The target was an archaeal HTH marR-type domain-containing protein.

Target sequence: MLEAVIGILGRSVFPEDKLRDMVTKYKKNPEQYVRGYNLCDGEHAVIDIAKEIGVAGPTLSPILTDWKDRGIIYEVTKTGGKFYRKLYKLEEKHREQSNEDKVPKPTPTSESALAEQPEKTPSIDN

Starting minibinder sequence: SMERKIVEAYLRLSKEVLENAEDDEAYKLAAKYITRGLSLADEDEEAREEFGDLFEEADDYFLNN

Predicted complex (target, then binder):
Amino acid sequence: MLEAVIGILGRSVFPEDKLRDMVTKYKKNPEQYVRGYNLCDGEHAVIDIAKEIGVAGPTLSPILTDWKDRGIIYEVTKTGGKFYRKLYKLEEKHREQSNEDKVPKPTPTSESALAEQPEKTPSIDN
Amino acid sequence: SMERKIVEAYLRLSKEVLENAEDDEAYKLAAKYITRGLSLADEDEEAREEFGDLFEEADDYFLNN
């Protein structure tokens, strides 16, 4: 429920094209920052996000601080580091077309199938 | 305008910090200034391009260390 409300309000304040621009204004492989934004799920530490997208941690940290200060992510309190959560997922382009098809459990992505979830914690199964 | 002069000051400062950088802390400081400058340069595409180039320089330093 809370995440769905945040997503609806996030889309109202930051339409997808505006959010994408705020996330991709860095020149080095803008799509890696879209991936980085989508990895802000409250479960990835900053260093893990940096490693996944190929950006150095010391350069990613100020970016995440800027995103938080501009209101497009929020900090989640957890032991073991700083964790951030996105407002809603951005569409990822051309990252070689579903590069994770080796996973034996494909996720149906016909839409945000996570809507209407009861009281279960949101899953980040790719 | 005042905002333009602030952005230009951040750009100049970022370049000087990178040119004189000798350790990790200097490159971290540069990355902070560059990110702040990018935050302020929302409608200035030339400044965004220059900051982006500087940001890649700082990022490459850490990726090679």
């Amino acid at each position: 429920m809370l995440e769905a409300v945040i997503g609806i309000l996030g889309r109202s304040v930051f339409p997808e094209d505006k959010l994408r621009d705020m996330v991709t204004k860095y020149k080095k492989n803008p799509e890696q920052y879209v991936r980085g934004y989508n990895l802000c799920d409250g479960e990835h530490a900053v260093i893990d996000i940096a490693k996944e997208i190929g950006v150095a941690g010391p350069t990613l940290s100020p970016i995440l601080t800027d995103w938080k200060d501009r209101g497009i992510i929020y900090e989640v309190t957890k032991t073991g580091g700083k964790f951030y959560r996105k407002l809603y997922k951005l569409e990822e382009k051309h990252r070689e077309q579903s590069n994770e098809d080796k996973v034996p459990k494909p996720t149906p992505t016909s839409e945000s199938a996570l809507a209407e979830q009861p009281e279960k914690t949101p899953s980040i199964d790719n | 305008s005042m905002e333009r002069k602030i952005v230009e000051a951040y750009l100049r400062l970022s370049k000087e910090v990178l040119e004189n950088a000798e350790d990790d802390e200097a490159y971290k400081l540069a990355a902070k200034y560059i990110t702040r400058g990018l935050s302020l340069a929302d409608e200035d595409e030339e400044a965004r391009e220059e900051f982006g180039d500087l940001f890649e320089e700082a990022d490459d330093y850490f990726l090679n260390n």

All structures and outcomes here were computed, with each variant judged by a score of its predicted interface rather than by experiment.

## Variant 1: D42N+E49I

The binder's loop residue Asp42 formed salt bridges with target Lys25 and Arg70, and Glu49, in helix 3, formed one with target Lys27. Predicted affinity fell with D42N+E49I. The variant could not be placed reliably on the target. Removing negative charges that faced basic residues was the likely cost, though neither mutation was tested alone.

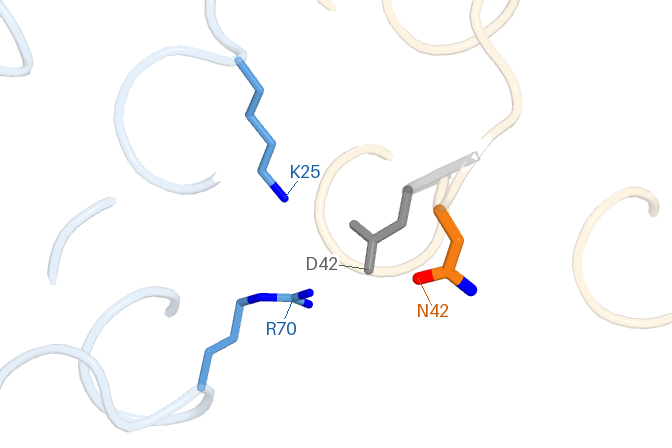
D42N laid onto the earlier design's pose, with the old side chain gray, the new one orange, and target Lys25 and Arg70 blue. Each close-up shows one of several predicted models, with close polar atoms joined by dashes; some don't hold up in repeat predictions, and the text doesn't count them.

## Variant 2: D59E

D59E lengthened a helix 3 side chain that paired with target Lys28, touched Val55 and Thr59, and hydrogen-bonded to Thr59 and the Ala56 backbone. The variant ranked far lower than the incumbent, and its binding mode was uncertain. Glutamate kept the charge, so those hydrogen bonds probably depended on aspartate's shorter reach.

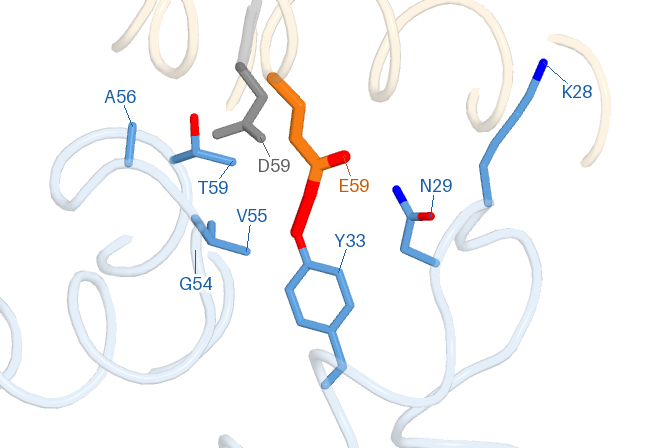
D59E among target Lys28, Val55, Ala56 and Thr59.

## Variant 3: S39D

Ser39, in binder helix 2, hydrogen-bonded to target Asp66 and Arg70. S39D was predicted to impair binding severely. No dependable complex emerged, but repulsion from target Asp66 may have outweighed any attraction to Arg70.

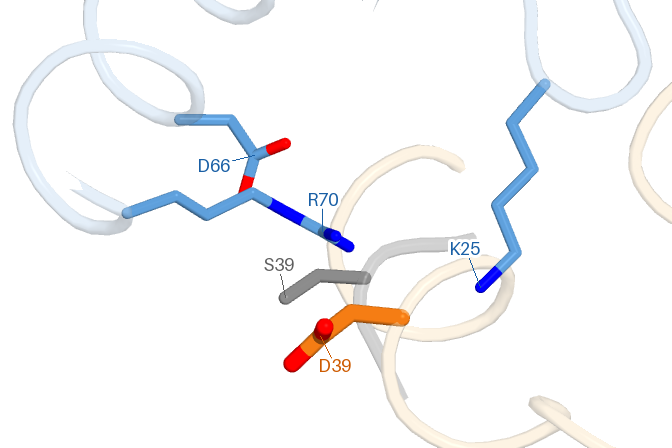
S39D with target Lys25, Asp66 and Arg70.

## Variant 4: D60Q

D60Q put a neutral amide in place of a helix 3 aspartate that formed a salt bridge with target Lys28. The variant was inferior by the score. Its placement was uncertain, leaving loss of the charge pair as a plausible explanation.

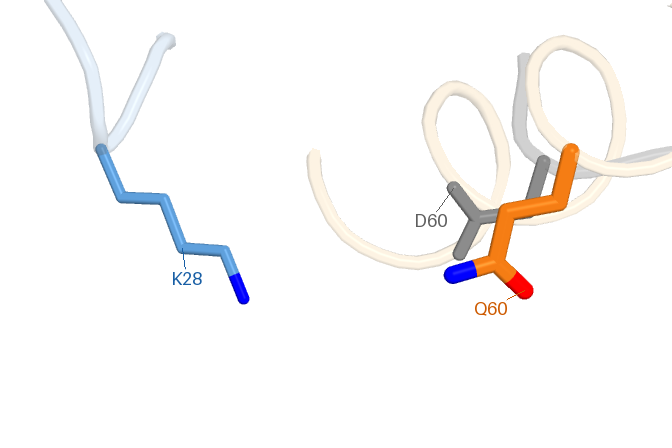
D60Q beside target Lys28.

## Variant 5: R48K

Arg48, in binder helix 3, paired with target Asp21 and lay against Lys25. R48K was predicted to be very harmful, and the new contacts could not be established. Although also positive, lysine is shorter and lacks arginine's broad hydrogen-bonding group, which may have mattered for reaching Asp21.

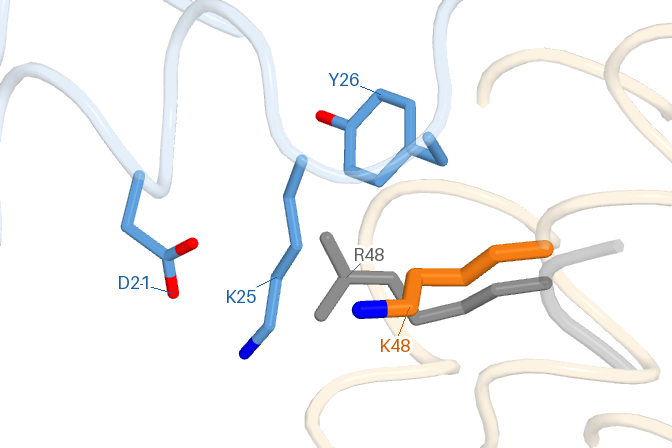
R48K with target Asp21, Lys25 and Tyr26.

## Variant 6: D59Y

D59Y replaced the binder aspartate that engaged target Lys28, Val55, Ala56 and Thr59. Predicted affinity fell sharply, and the starting design remained the incumbent. The variant had no trustworthy pose; a bulky, neutral ring presumably could not reproduce the compact carboxylate's polar contacts.

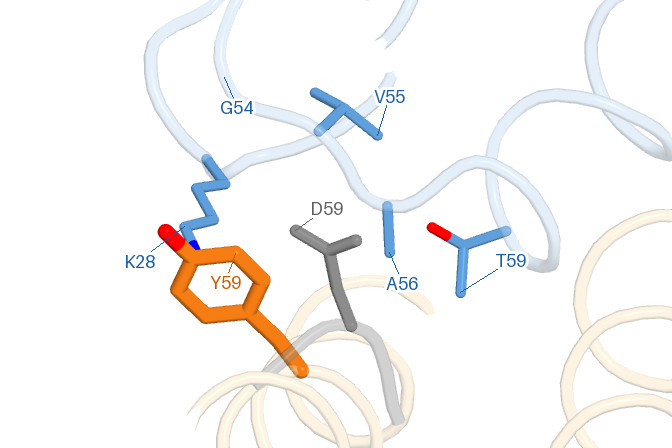
D59Y laid onto the earlier pose, with target Lys28, Val55, Ala56 and Thr59.

## Variant 7: F55L

Phe55, in binder helix 3, rested against target Thr59 and Ile63. F55L ranked higher and became the incumbent.

Leu55 touched target Tyr26 and Thr59. Elsewhere, binder Ala31 and Phe62 lost contact with target Thr59, and binder Asp59 lost its salt bridge to Lys28. The smaller, more flexible leucine may have fitted this hydrophobic patch well enough to offset those losses, though the contacts alone did not explain the gain.

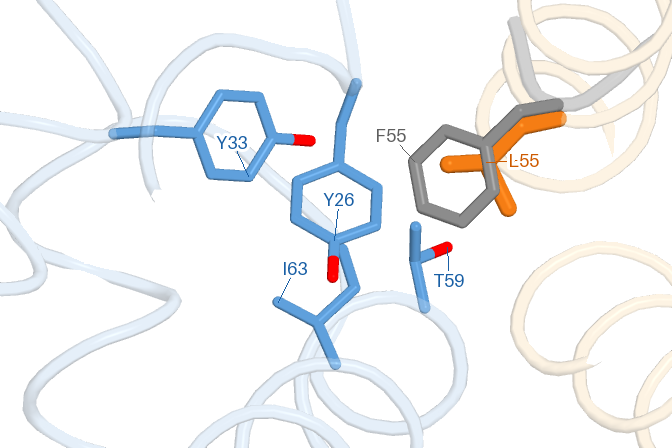
F55L among target Tyr26, Tyr33, Thr59 and Ile63.

## Variant 8: A58V

A58V enlarged a helix 3 residue that only grazed target Thr59. The mutation was predicted to be harmless but no real help, so the incumbent stayed. Val58 likewise just brushed Thr59, while binder Arg48 came close to the similarly charged target Lys25. The added methyl groups apparently found little to grip.

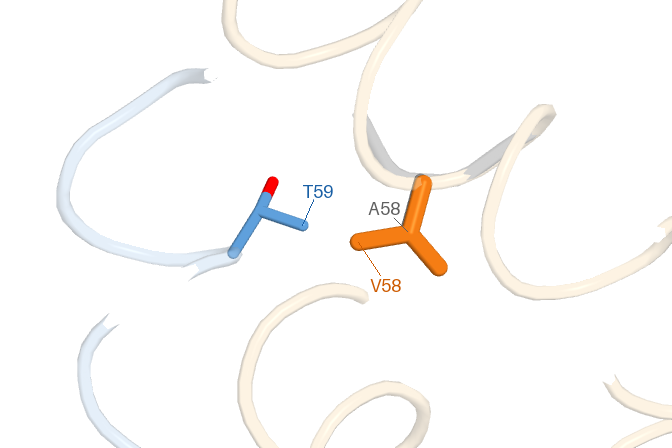
A58V near target Thr59.

## Variant 9: L55F+D59F

Binder Leu55 touched target Tyr26 and Thr59, while Asp59 contacted target Val55 and hydrogen-bonded to Ala56 and Thr59. L55F+D59F was far inferior by the score, and no reliable binding mode was found. The pair undid a favorable change and removed the aspartate's hydrogen-bonding group, so both mutations may have contributed.

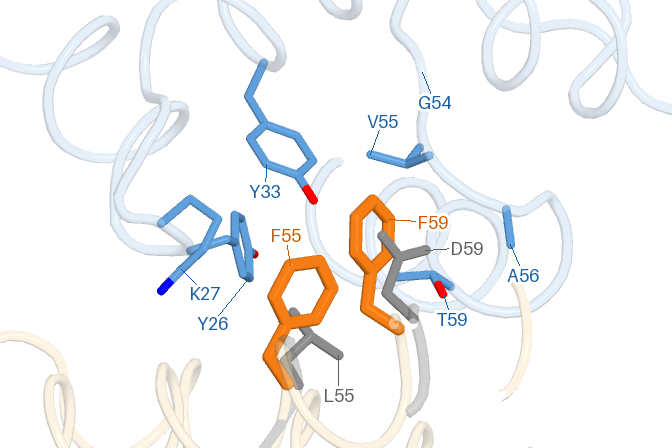
L55F+D59F laid onto the earlier pose, with target Tyr26, Val55, Ala56 and Thr59.

## Variant 10: S39D+D59E

S39D+D59E altered two hydrogen-bonding sites, Ser39 facing target Asp66 and Arg70, and Asp59 facing target Ala56 and Thr59. Predicted affinity fell steeply, and the arrangement of the complex was unresolved. Each mutation had fared badly alone, and having Leu55 in the binder evidently did not rescue the combination.

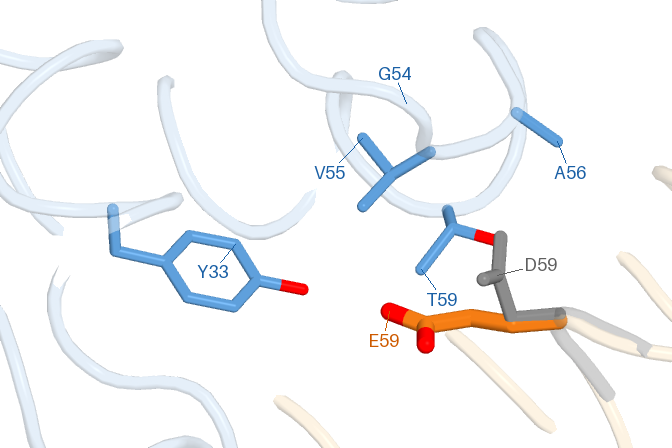
D59E laid onto the earlier pose, with target Val55, Ala56 and Thr59.

## Variant 11: E56F

In the incumbent, Glu56 of helix 3 lay against target Lys28. E56F was predicted to impair binding greatly. Phe56 made no consistent contact with the target, suggesting that an aromatic ring was a poor substitute for an acid beside this lysine-rich loop.

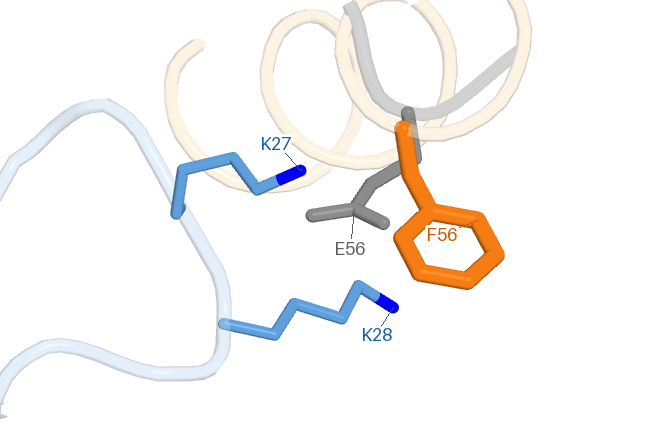
E56F with target Lys27 and Lys28.

## Variant 12: G52E

G52E added an acidic side chain where Gly52, in binder helix 3, had made only glancing contact with target Lys27. The variant ranked much lower and could not be positioned with confidence. Despite the nearby positive charge, there may have been too little room for glutamate.

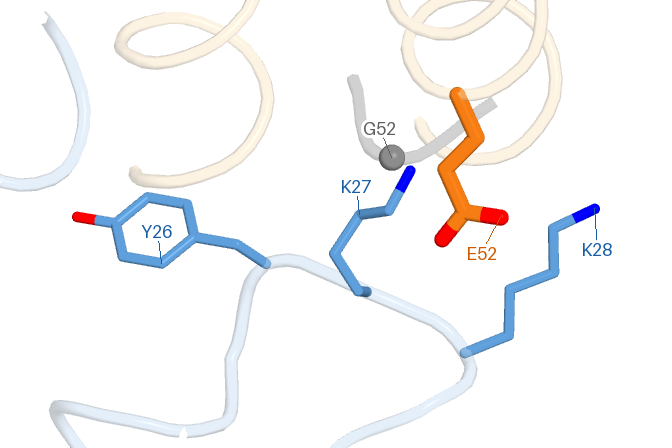
G52E beside target Tyr26, Lys27 and Lys28.

## Variant 13: T35V

Thr35, in binder helix 2, sat against target Pro62, Ile63 and Asp66. With T35V, predicted affinity rose, and the mutation joined F55L in the incumbent. Val35 kept the same neighbors. Valine has nearly threonine's shape, with a methyl in place of the hydroxyl, and probably better suited the nonpolar proline and isoleucine.

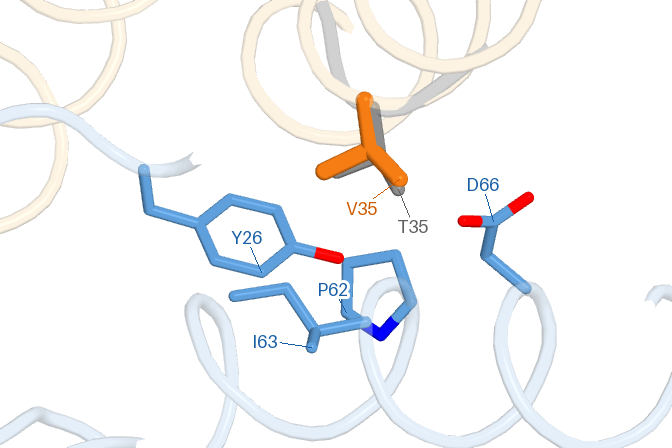
T35V with target Tyr26, Pro62, Ile63 and Asp66.

## Variant 14: E56D+A58V

Binder Glu56 now both touched target Lys28 and formed a salt bridge with it, whereas Ala58 had no persistent target contact. E56D+A58V was superior by the score, and both mutations were carried forward.

Asp56 still touched Lys28, but the salt bridge passed to binder Asp59, and Val58 skimmed target Thr59. The shorter acid may have let Lys28 settle toward Asp59. A58V alone had made little difference in an earlier incumbent, but E56D was never tested separately, so the gain could be assigned only to the pair.

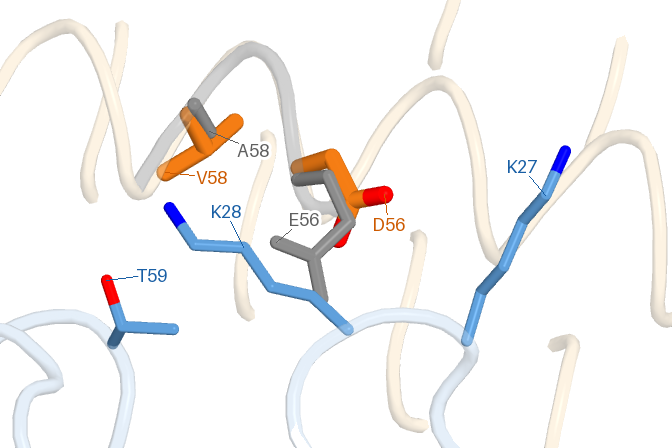
E56D+A58V with target Lys27, Lys28 and Thr59.

## Variant 15: D42E+D56W

Binder Asp42 bridged target Lys25 and Arg70, and Asp56 leaned on target Lys28. D42E+D56W was predicted to be strongly harmful.

Glu42 kept only the Lys25 bridge. Trp56 still touched Lys28, but binder Glu49 and Asp53 lost their salt bridges to target Lys27, as did Asp59 to Lys28. The bulky ring, the longer acid or both may have disturbed charge pairing along the target loop.

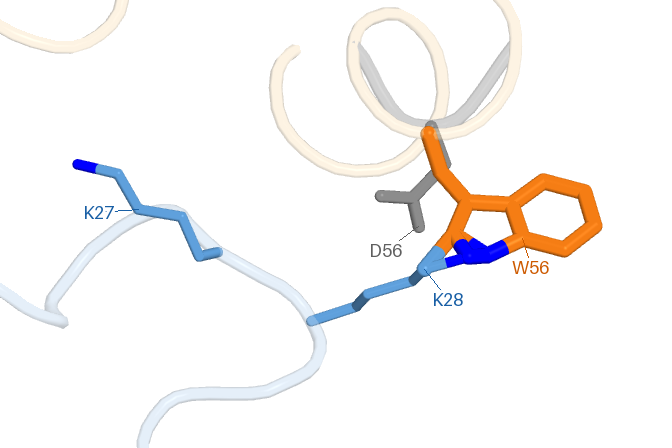
D56W beside target Lys27 and Lys28.

## Variant 16: V35H

V35H replaced the binder valine nestled against target Pro62, Ile63 and Asp66. The variant ranked far lower than the incumbent and yielded no reliable pose. Histidine was probably too large for a site that accepted threonine, and too polar for one that favored valine.

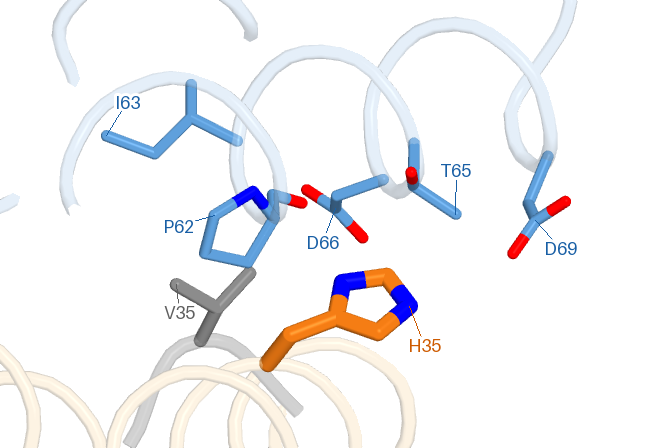
V35H among target Pro62, Ile63, Thr65, Asp66 and Asp69.

## What the predictions favored

The best design carried T35V+F55L+E56D+A58V. It ranked far higher than the starting design, and its interface was predicted with confidence.

Final sequence: SMERKIVEAYLRLSKEVLENAEDDEAYKLAAKYIVRGLSLADEDEEAREEFGDLLDEVDDYFLNN

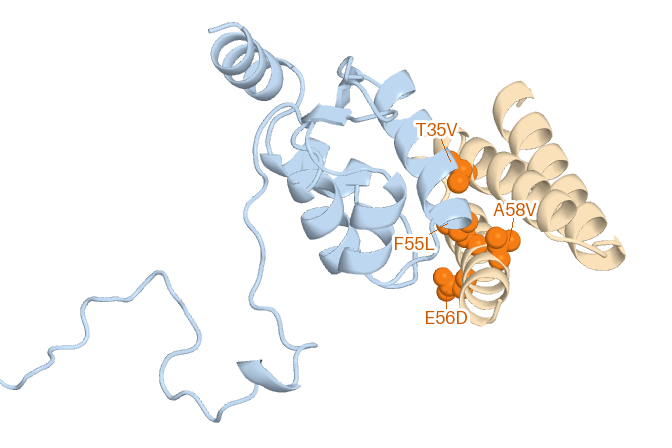
The final complex, with the target pale blue, the binder pale orange and the side chains that differ from the start as orange spheres.

The predictions favored an acidic binder face opposite the target's basic residues, with Asp42 paired to target Lys25 and Arg70, Glu49 and Asp53 to Lys27, and Asp59 and Asp60 to Lys28. Asp56 also lay against Lys28. Length appeared to matter as well as charge: Asp59 hydrogen-bonded to target Thr59 and the Ala56 backbone, and even glutamate could not replace it. Opposite target Asp66, the neutral hydrogen bond donor Ser39 was preferred.

At the nonpolar sites that were varied, modest aliphatic side chains did best: Val35 against target Pro62 and Ile63, and Leu55 against Thr59. Further packing, never varied, came from binder Lys28 on target Pro58, Leu38 on Tyr26, Phe62 on Ala56 and Pro58, and Leu63 on Val55 and Ala56.

The predictions argued against neutralizing the interface acids, placing aromatic rings at binder positions 56 or 59, introducing acids at 39 or 52, and using histidine at 35. They also favored arginine over lysine at 48, although Arg48 was not among the final design's interface contacts.